Interviewer: The target is a putative calpain-like cysteine peptidase from Trypanozoon, possibly one domain of it: MSDITYENGSPTYTGNTVLKCFRENGNGLLFRIVNDEEKKWAFYNDTKDYNMVVKVAFGKDSTVQPLGNTKMEKDTATGEFKCEVKIAPLATEMFIEGVPNGYKISYEADPIPQWKSVPT

The starting design is a 69-residue minibinder: SPPVRFIQTAAMSPDGEGPWVRARLVLDSEALSPEEQAYYRRLFESMRREFREDMEAEFERYRREKRAQ

Predicted complex (target, then binder):
């Protein structure tokens, strides 16, 4: 069980489970927030310098609906529900509501260009 | 396309098969200085180690929740 430490801000959504993404030495850059009572997922980007993209393909027997800015398409060949959300620095984005039945999740972290040299 | 992209992918089937875990670093060496490239490669290696551990724990939690439904 990893401890939750926010470095730069705080999420605006509360869940009973928080999962770290892009963890480095115990710290996470992106956080998946799961609220089992509300049956919702949200993502919080705790960086000032990364754009985050989350893509999830939920299995065909899932009962999920998109929330917030999440884009959802049903793949007619597989029956999967393909969801995507972009999370700007320090933003919290609501993702889905419902009950997943299998999924493939892809996290993408894209550093925002800086004028100065890369920190060491 | 950004000059750097960290990509972490994991999959779990509805039947509990998994975890399938992959991590990738995409660098545009034409857009980055050698110092920047070195920085991102070090960061990627640290993130890759942690990702596998985290996904194994996540899949165990997922399987436990499926059994409780």
């Amino acid at each position: 069980m990893s401890d939750i430490t926010y470095e730069n801000g705080s999420p605006t959504y509360t869940g009973n489970t928080v999962l770290k993404c892009f963890r480095e030495n115990g710290n996470g850059l992106l956080f998946r927030i799961v609220n089992d009572e509300e049956k919702k997922w949200a993502f919080y980007n705790d960086t000032k310098d990364y754009n985050m993209v989350v893509k999830v393909a939920f299995g065909k027997d899932s009962t999920v609906q998109p929330l917030g800015n999440t884009k959802m398409e049903k793949d007619t060949a597989t029956g999967e529900f393909k969801c995507e959300v972009k999370i700007a620095p320090l933003a919290t984005e609501m993702f889905i509501e419902g009950v997943p039945n299998g999924y493939k999740i892809s996290y993408e972290a894209d550093p925002i260009p800086q004028w100065k040299s890369v920190p060491t | 396309s950004p000059p750097v992209r960290f990509i972490q992918t994991a999959a779990m089937s509805p039947d509990g098969e998994g975890p399938w875990v992959r991590a990738r670093l995409v660098l545009d060496s034409e857009a980055l200085s050698p110092e920047e490239q070195a920085y991102y490669r070090r960061l990627f290696e640290s993130m890759r180690r942690e990702f596998r551990e985290d996904m194994e724990a996540e899949f165990e939690r997922y399987r436990r929740e499926k059994r409780a439904q």

Where do they meet?

Designer: The binder's first strand pairs with the target strand running from Tyr103 to Ala109. Its helix lies against target Phe22, Arg23 and Glu24. Both structures and binding effects are computed estimates that experiments would have to confirm.

Interviewer: If we mutate the binder's Phe6 to Val and Ser46 to Leu, do we lose affinity?

Designer: Yes, predicted affinity falls sharply, and no reliable pose emerges. Binder Phe6, on the pairing strand, rests against target Phe22, while helix residue Ser46 grazes target Arg23 and Glu24. Lost aromatic packing may matter, but either mutation could be responsible.

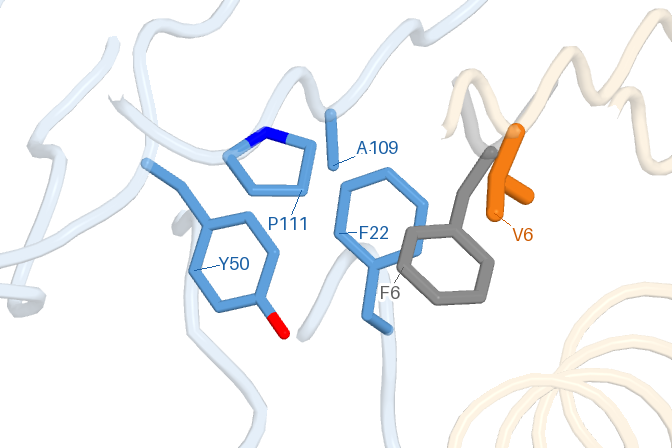
Phe6 to Val, with the old side chain gray, the new one orange, and target Phe22, Tyr50, Ala109 and Pro111 blue. Throughout, dashed lines are the polar contacts of just the one model drawn; the text goes by what most predictions agree on, which may be fewer bonds.

Interviewer: Suppose the starting design acquires Gln8 to Met. Which way would binding move?

Designer: Upward, by prediction, making this mutant the incumbent. Methionine keeps the backbone hydrogen bond to target Tyr107 and the packing against target Phe22. A nonpolar side chain probably suits that aromatic neighbour better than an amide does.

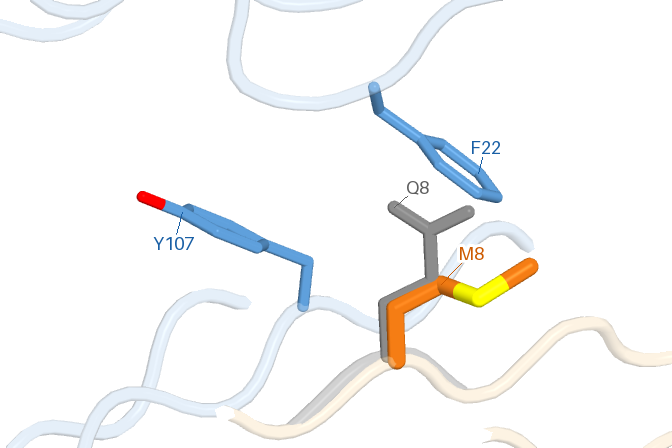
Gln8 to Met beside target Phe22 and Tyr107.

Interviewer: Is binding gained or reduced with Glu30 to Arg, Ser46 to Thr, Glu50 to Asn and Glu65 to Arg?

Designer: Gained, in the model, and all four carry forward. On the helix, Asn50 gives up a salt bridge to target Arg23 and shifts its hydrogen bonds from the backbone of target Asn25 and Gly26 to that of Arg23 and Glu24. Thr46 trades a hydrogen bond with target Asn25 for packing against Glu24. Binder Arg65 brushes target Asp36, while loop residue Arg30 stays clear. The helix may fit this target loop better, though no single mutation can be credited.

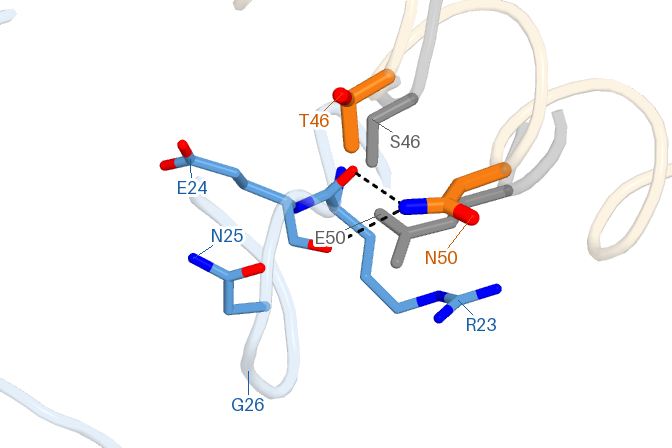
Glu50 to Asn and Ser46 to Thr near target Arg23, Glu24, Asn25 and Gly26.

Interviewer: Describe how a mutant with Thr9 to Ser, Leu43 to Ile, Glu53 to Ala and Arg61 to Ala binds.

Designer: It is predicted to bind much like the incumbent, which stays. Strand residue Ser9 swaps packing against target Lys104 for a hydrogen bond to Ser106. On the helix, Ile43 still meets target Glu24, Ala61 loses only glancing contacts, and Ala53 loses a salt bridge to target Arg23 that seems dispensable here.

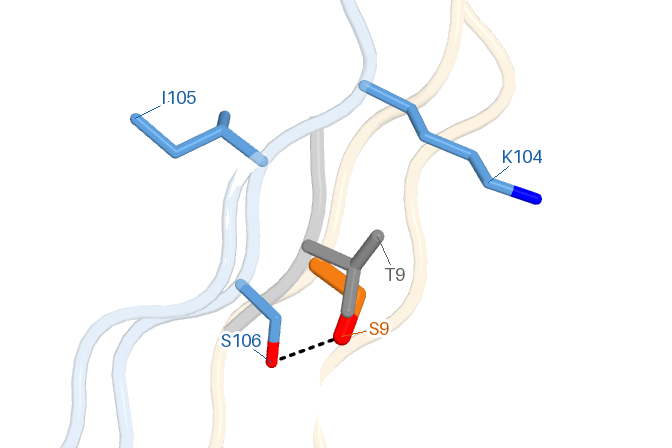
Thr9 to Ser beside target Lys104, Ile105 and Ser106.

Interviewer: Are Pro14 to Lys, Glu35 to Ser, Thr46 to Ser and Met47 to Ala expected to increase affinity?

Designer: No, a large decrease is expected, with no dependable pose. In the incumbent, loop residue Pro14 sits against target Asn101 and Gly102, helix residues Thr46 and Met47 meet target Glu24 and Phe22 respectively, and Glu35 has no steady partner. Disturbing several packing contacts together may be too costly.

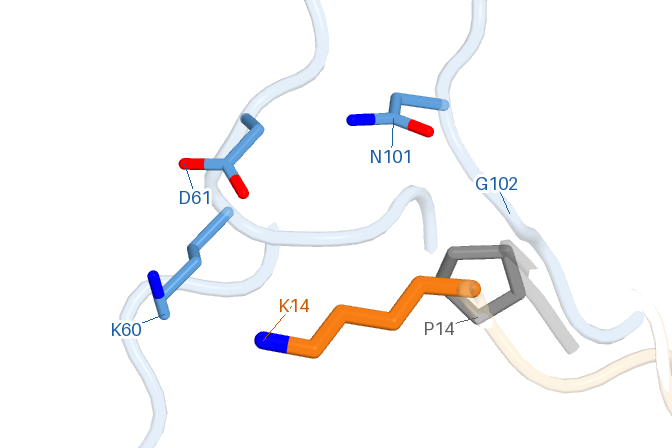
Pro14 to Lys near target Lys60, Asp61, Asn101 and Gly102.

Interviewer: Which better describes the Glu17 to Gly mutant, stronger or weaker?

Designer: Neither; modelled binding is equivalent, so it is not adopted. This loop position makes no lasting target contact with either residue.

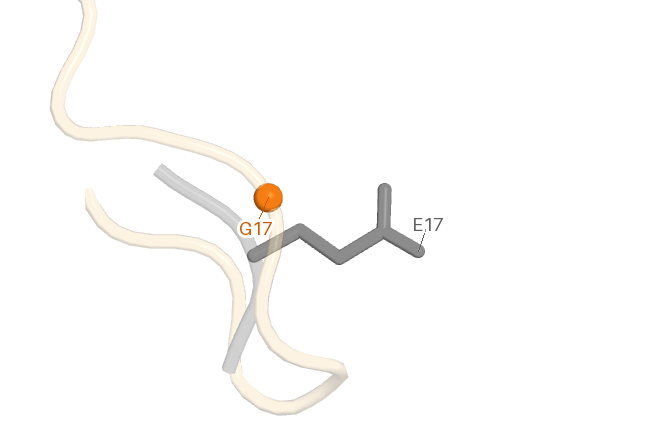
Glu17 to Gly, with no target residue close enough to draw.

Interviewer: If we make Phe6 to Ser and Glu58 to Gln, do we lose affinity?

Designer: Yes, computed affinity drops steeply, and the pose is uncertain. The incumbent's Phe6 nestles among target Phe22, Tyr50, Ala109 and Pro111, a nonpolar patch that serine probably cannot fill. Glutamine also lacks the charge behind helix residue Glu58's salt bridge to target Arg32. Both losses could contribute.

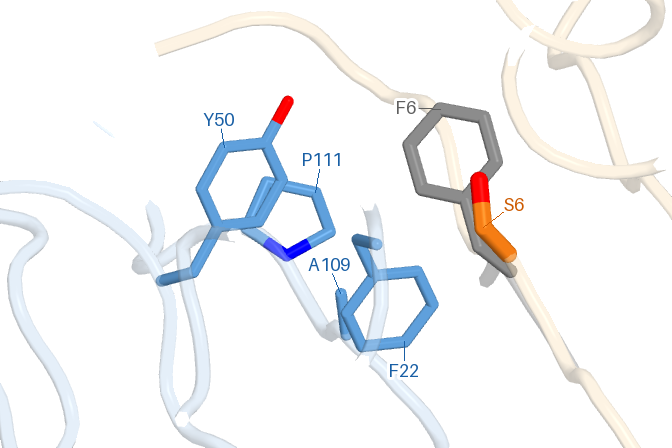
Phe6 to Ser among target Phe22, Tyr50, Ala109 and Pro111.

Interviewer: If the incumbent acquires Val21 to Ile, where would binding move?

Designer: Probably nowhere; the prediction is flat, and valine stays. Neither side chain engages the target from this spot on the second strand.

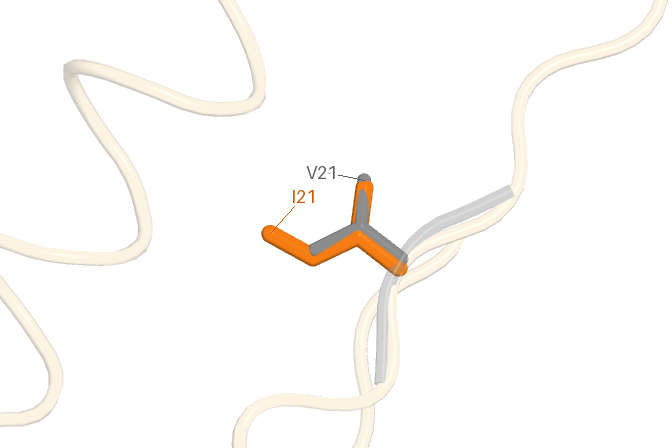
Val21 to Ile, with no target residue near enough to show.

Interviewer: Is binding gained or reduced with Ala10 to Phe, Ala11 to Tyr, Met12 to Leu and Asp54 to Trp?

Designer: Greatly reduced, by prediction, with no trustworthy pose. Binder residues 10 to 12 normally run along target Tyr103, Lys104 and Ile105, where bulky rings might disrupt strand pairing. Tryptophan also cannot keep helix residue Asp54's salt bridge to target Arg23.

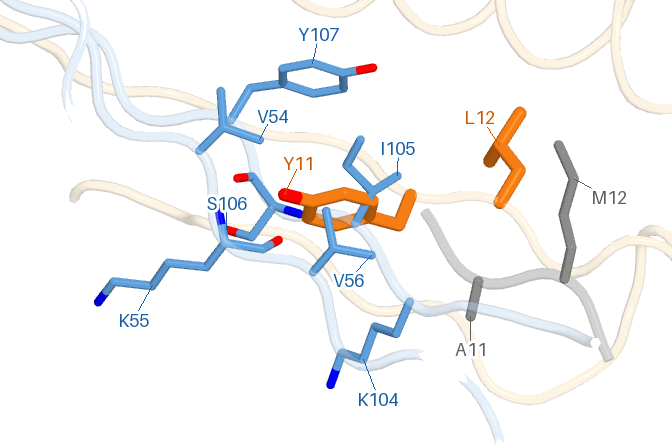
Ala11 to Tyr and Met12 to Leu, laid onto the incumbent's pose, near target Val54 through Val56 and Lys104 through Tyr107.

Interviewer: How does a mutant with Glu35 to Ser, Tyr40 to Phe, Asp54 to Ser and Arg61 to Ser compare?

Designer: It is modelled to bind far more weakly. Among these helix positions, 35 and 61 have little contact to lose, but Phe40 leaves target Pro111 and Ser54 loses the bridge to target Arg23. Binder Asn50's hydrogen bond to that arginine's backbone also goes. A loosened hold on Arg23 is one plausible cause.

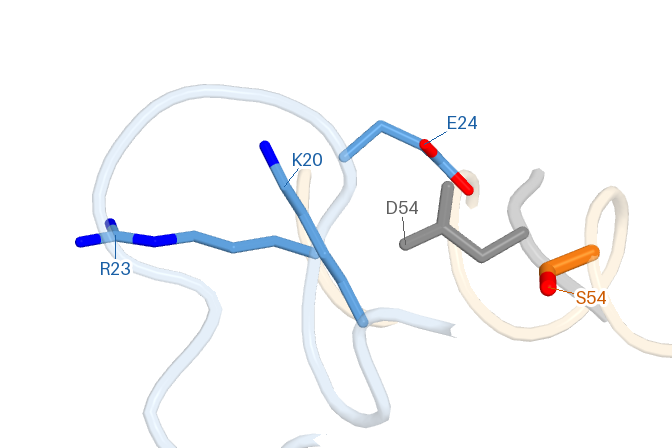
Asp54 to Ser near target Lys20, Arg23 and Glu24.

Interviewer: Should Val4 to Ala with Phe6 to Val increase affinity?

Designer: No, a decrease is expected. Ala4 only skims target Pro111, where valine packs. Val6 keeps target Phe22 and the backbone bond to Ala109, but no longer reaches Tyr50 or Pro111. Smaller strand residues appear to leave this patch underfilled.

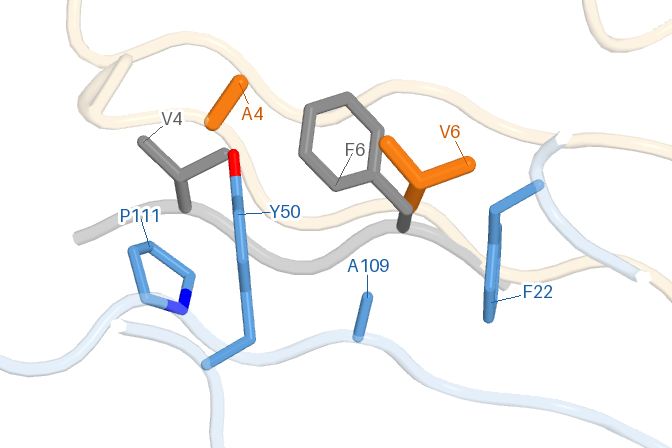
Phe6 to Val and Val4 to Ala beside target Phe22, Tyr50, Ala109 and Pro111.

Interviewer: Is the Leu43 to Ala mutant a stronger binder or a weaker one?

Designer: A weaker one, in the prediction. Leucine leans on target Glu24 from the helix, whereas alanine hardly reaches it. Binder Asn50 loses its bond to the Glu24 backbone, and binder Met8 and Phe51 lose target Cys21, suggesting that bulk here helps seat the helix.

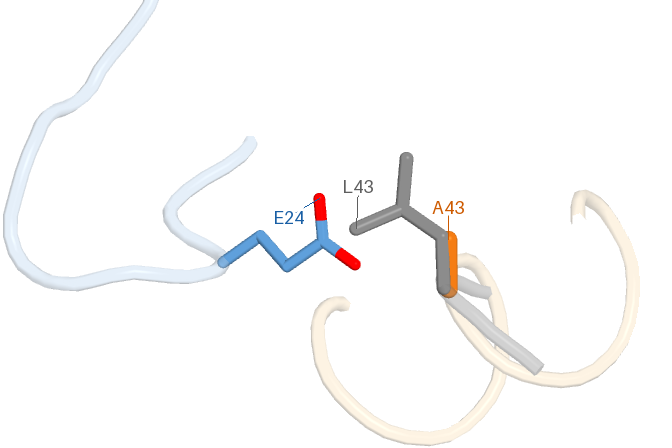
Leu43 to Ala beside target Glu24, with the old binder laid onto the new pose.

Interviewer: If we make Gly18 to Ser and Ala23 to Ser, do we lose affinity?

Designer: No, predicted affinity rises greatly, and this becomes the incumbent. Neither position 18, in a loop, nor 23, on the second strand, has a steady target contact before or after, so contacts do not explain the gain.

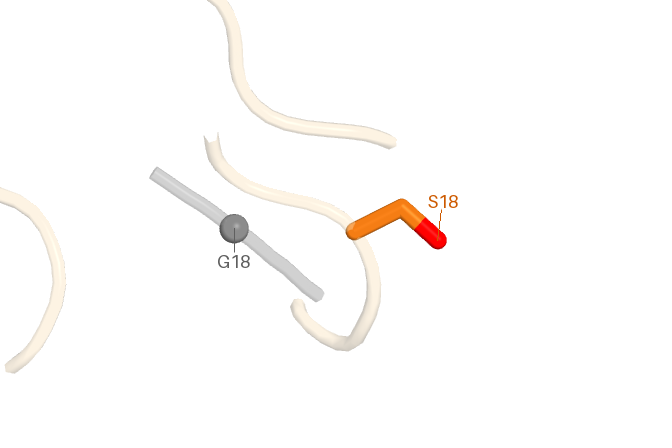
Gly18 to Ser, with no target residue within drawing range.

Interviewer: Suppose it acquires Glu36 to Ala and Arg61 to Ala. Which way would binding move?

Designer: Computed binding stays about level, and the incumbent remains. Its helix residues Glu36 and Arg61 form salt bridges with target Lys116 and Asp36 respectively. The alanines lose both, so those pairs may add little, perhaps because water competes for the charges.

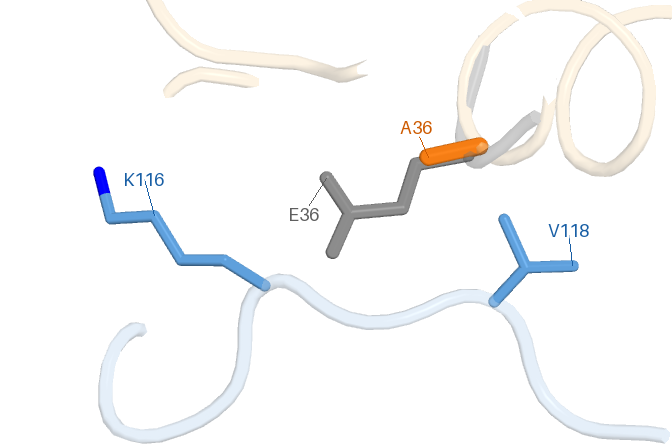
Glu36 to Ala near target Lys116 and Val118.

Interviewer: Is binding gained or reduced with Glu36 to Thr and Tyr62 to Trp?

Designer: Reduced, in the model. Thr36 loses target Lys116. On the helix, Tyr62 hydrogen-bonds to the backbone of target Gly102 and lies against Tyr103, while tryptophan touches Asn101 instead. Since the previous mutant tolerates losing the Lys116 bridge, tryptophan is the likelier cause, though it is not isolated.

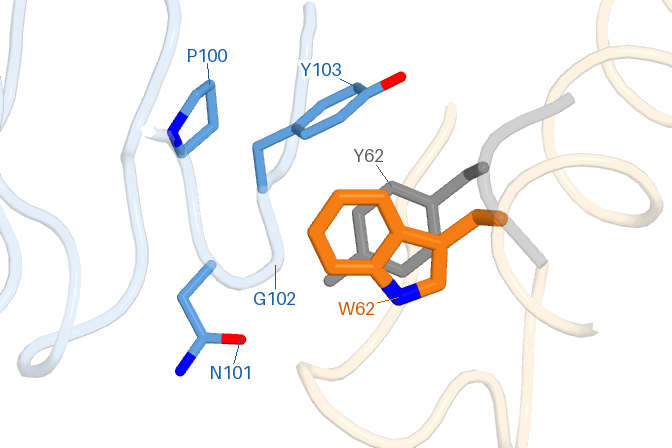
Tyr62 to Trp near target Pro100, Asn101, Gly102 and Tyr103.

Interviewer: Describe binding with Thr9 to Ser, Ala10 to Met, Pro14 to Tyr and Phe51 to Val.

Designer: It is predicted to be much weaker than the incumbent's, without a credible pose. Larger residues at 10 and 14 might crowd the contacts with target Ile105, Asn101 and Gly102, while valine may not span helix residue Phe51's reach to target Cys21 and Tyr107. These effects cannot be separated.

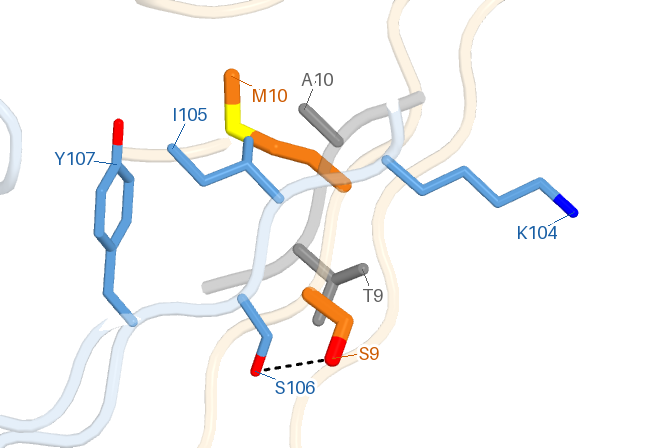
Ala10 to Met and Thr9 to Ser beside target Lys104, Ile105, Ser106 and Tyr107.

Interviewer: Which design comes out best?

Designer: The one combining Gln8 to Met, Gly18 to Ser, Ala23 to Ser, Glu30 to Arg, Ser46 to Thr, Glu50 to Asn and Glu65 to Arg. It is predicted to bind far better than the start: SPPVRFIMTAAMSPDGESPWVRSRLVLDSRALSPEEQAYYRRLFETMRRNFREDMEAEFERYRRRKRAQ

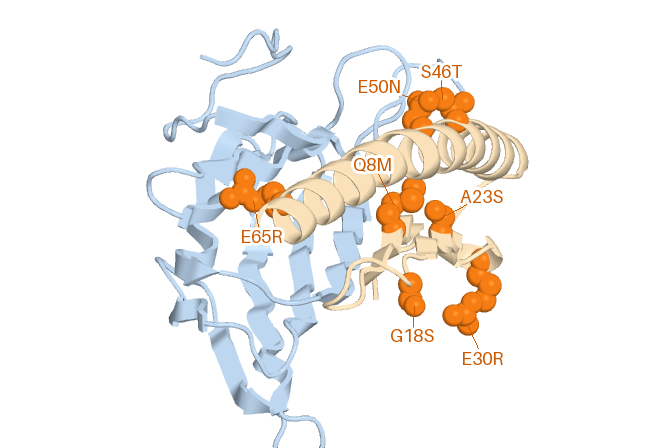
The final complex, with the target pale blue, the binder pale orange, and side chains that differ from the start as orange spheres.

Interviewer: What does this target want from a binder?

Designer: The predictions favor a paired strand with an aromatic residue at binder position 6 and methionine at 8, both against target Phe22. On the helix they favor aliphatic bulk at 43 against target Glu24. Grouped mutations point, less certainly, to binder Pro14, Thr46, Asn50 and Tyr62, large nonpolar residues at 47 and 51, and an acid at 54 facing target Arg23. The serines at 18 and 23 are favored together for unclear reasons, while salt bridges from 36, 53 and 61 look optional. The predictions argue against shrinking the nonpolar contacts or loading positions 10 and 11 with bulky side chains.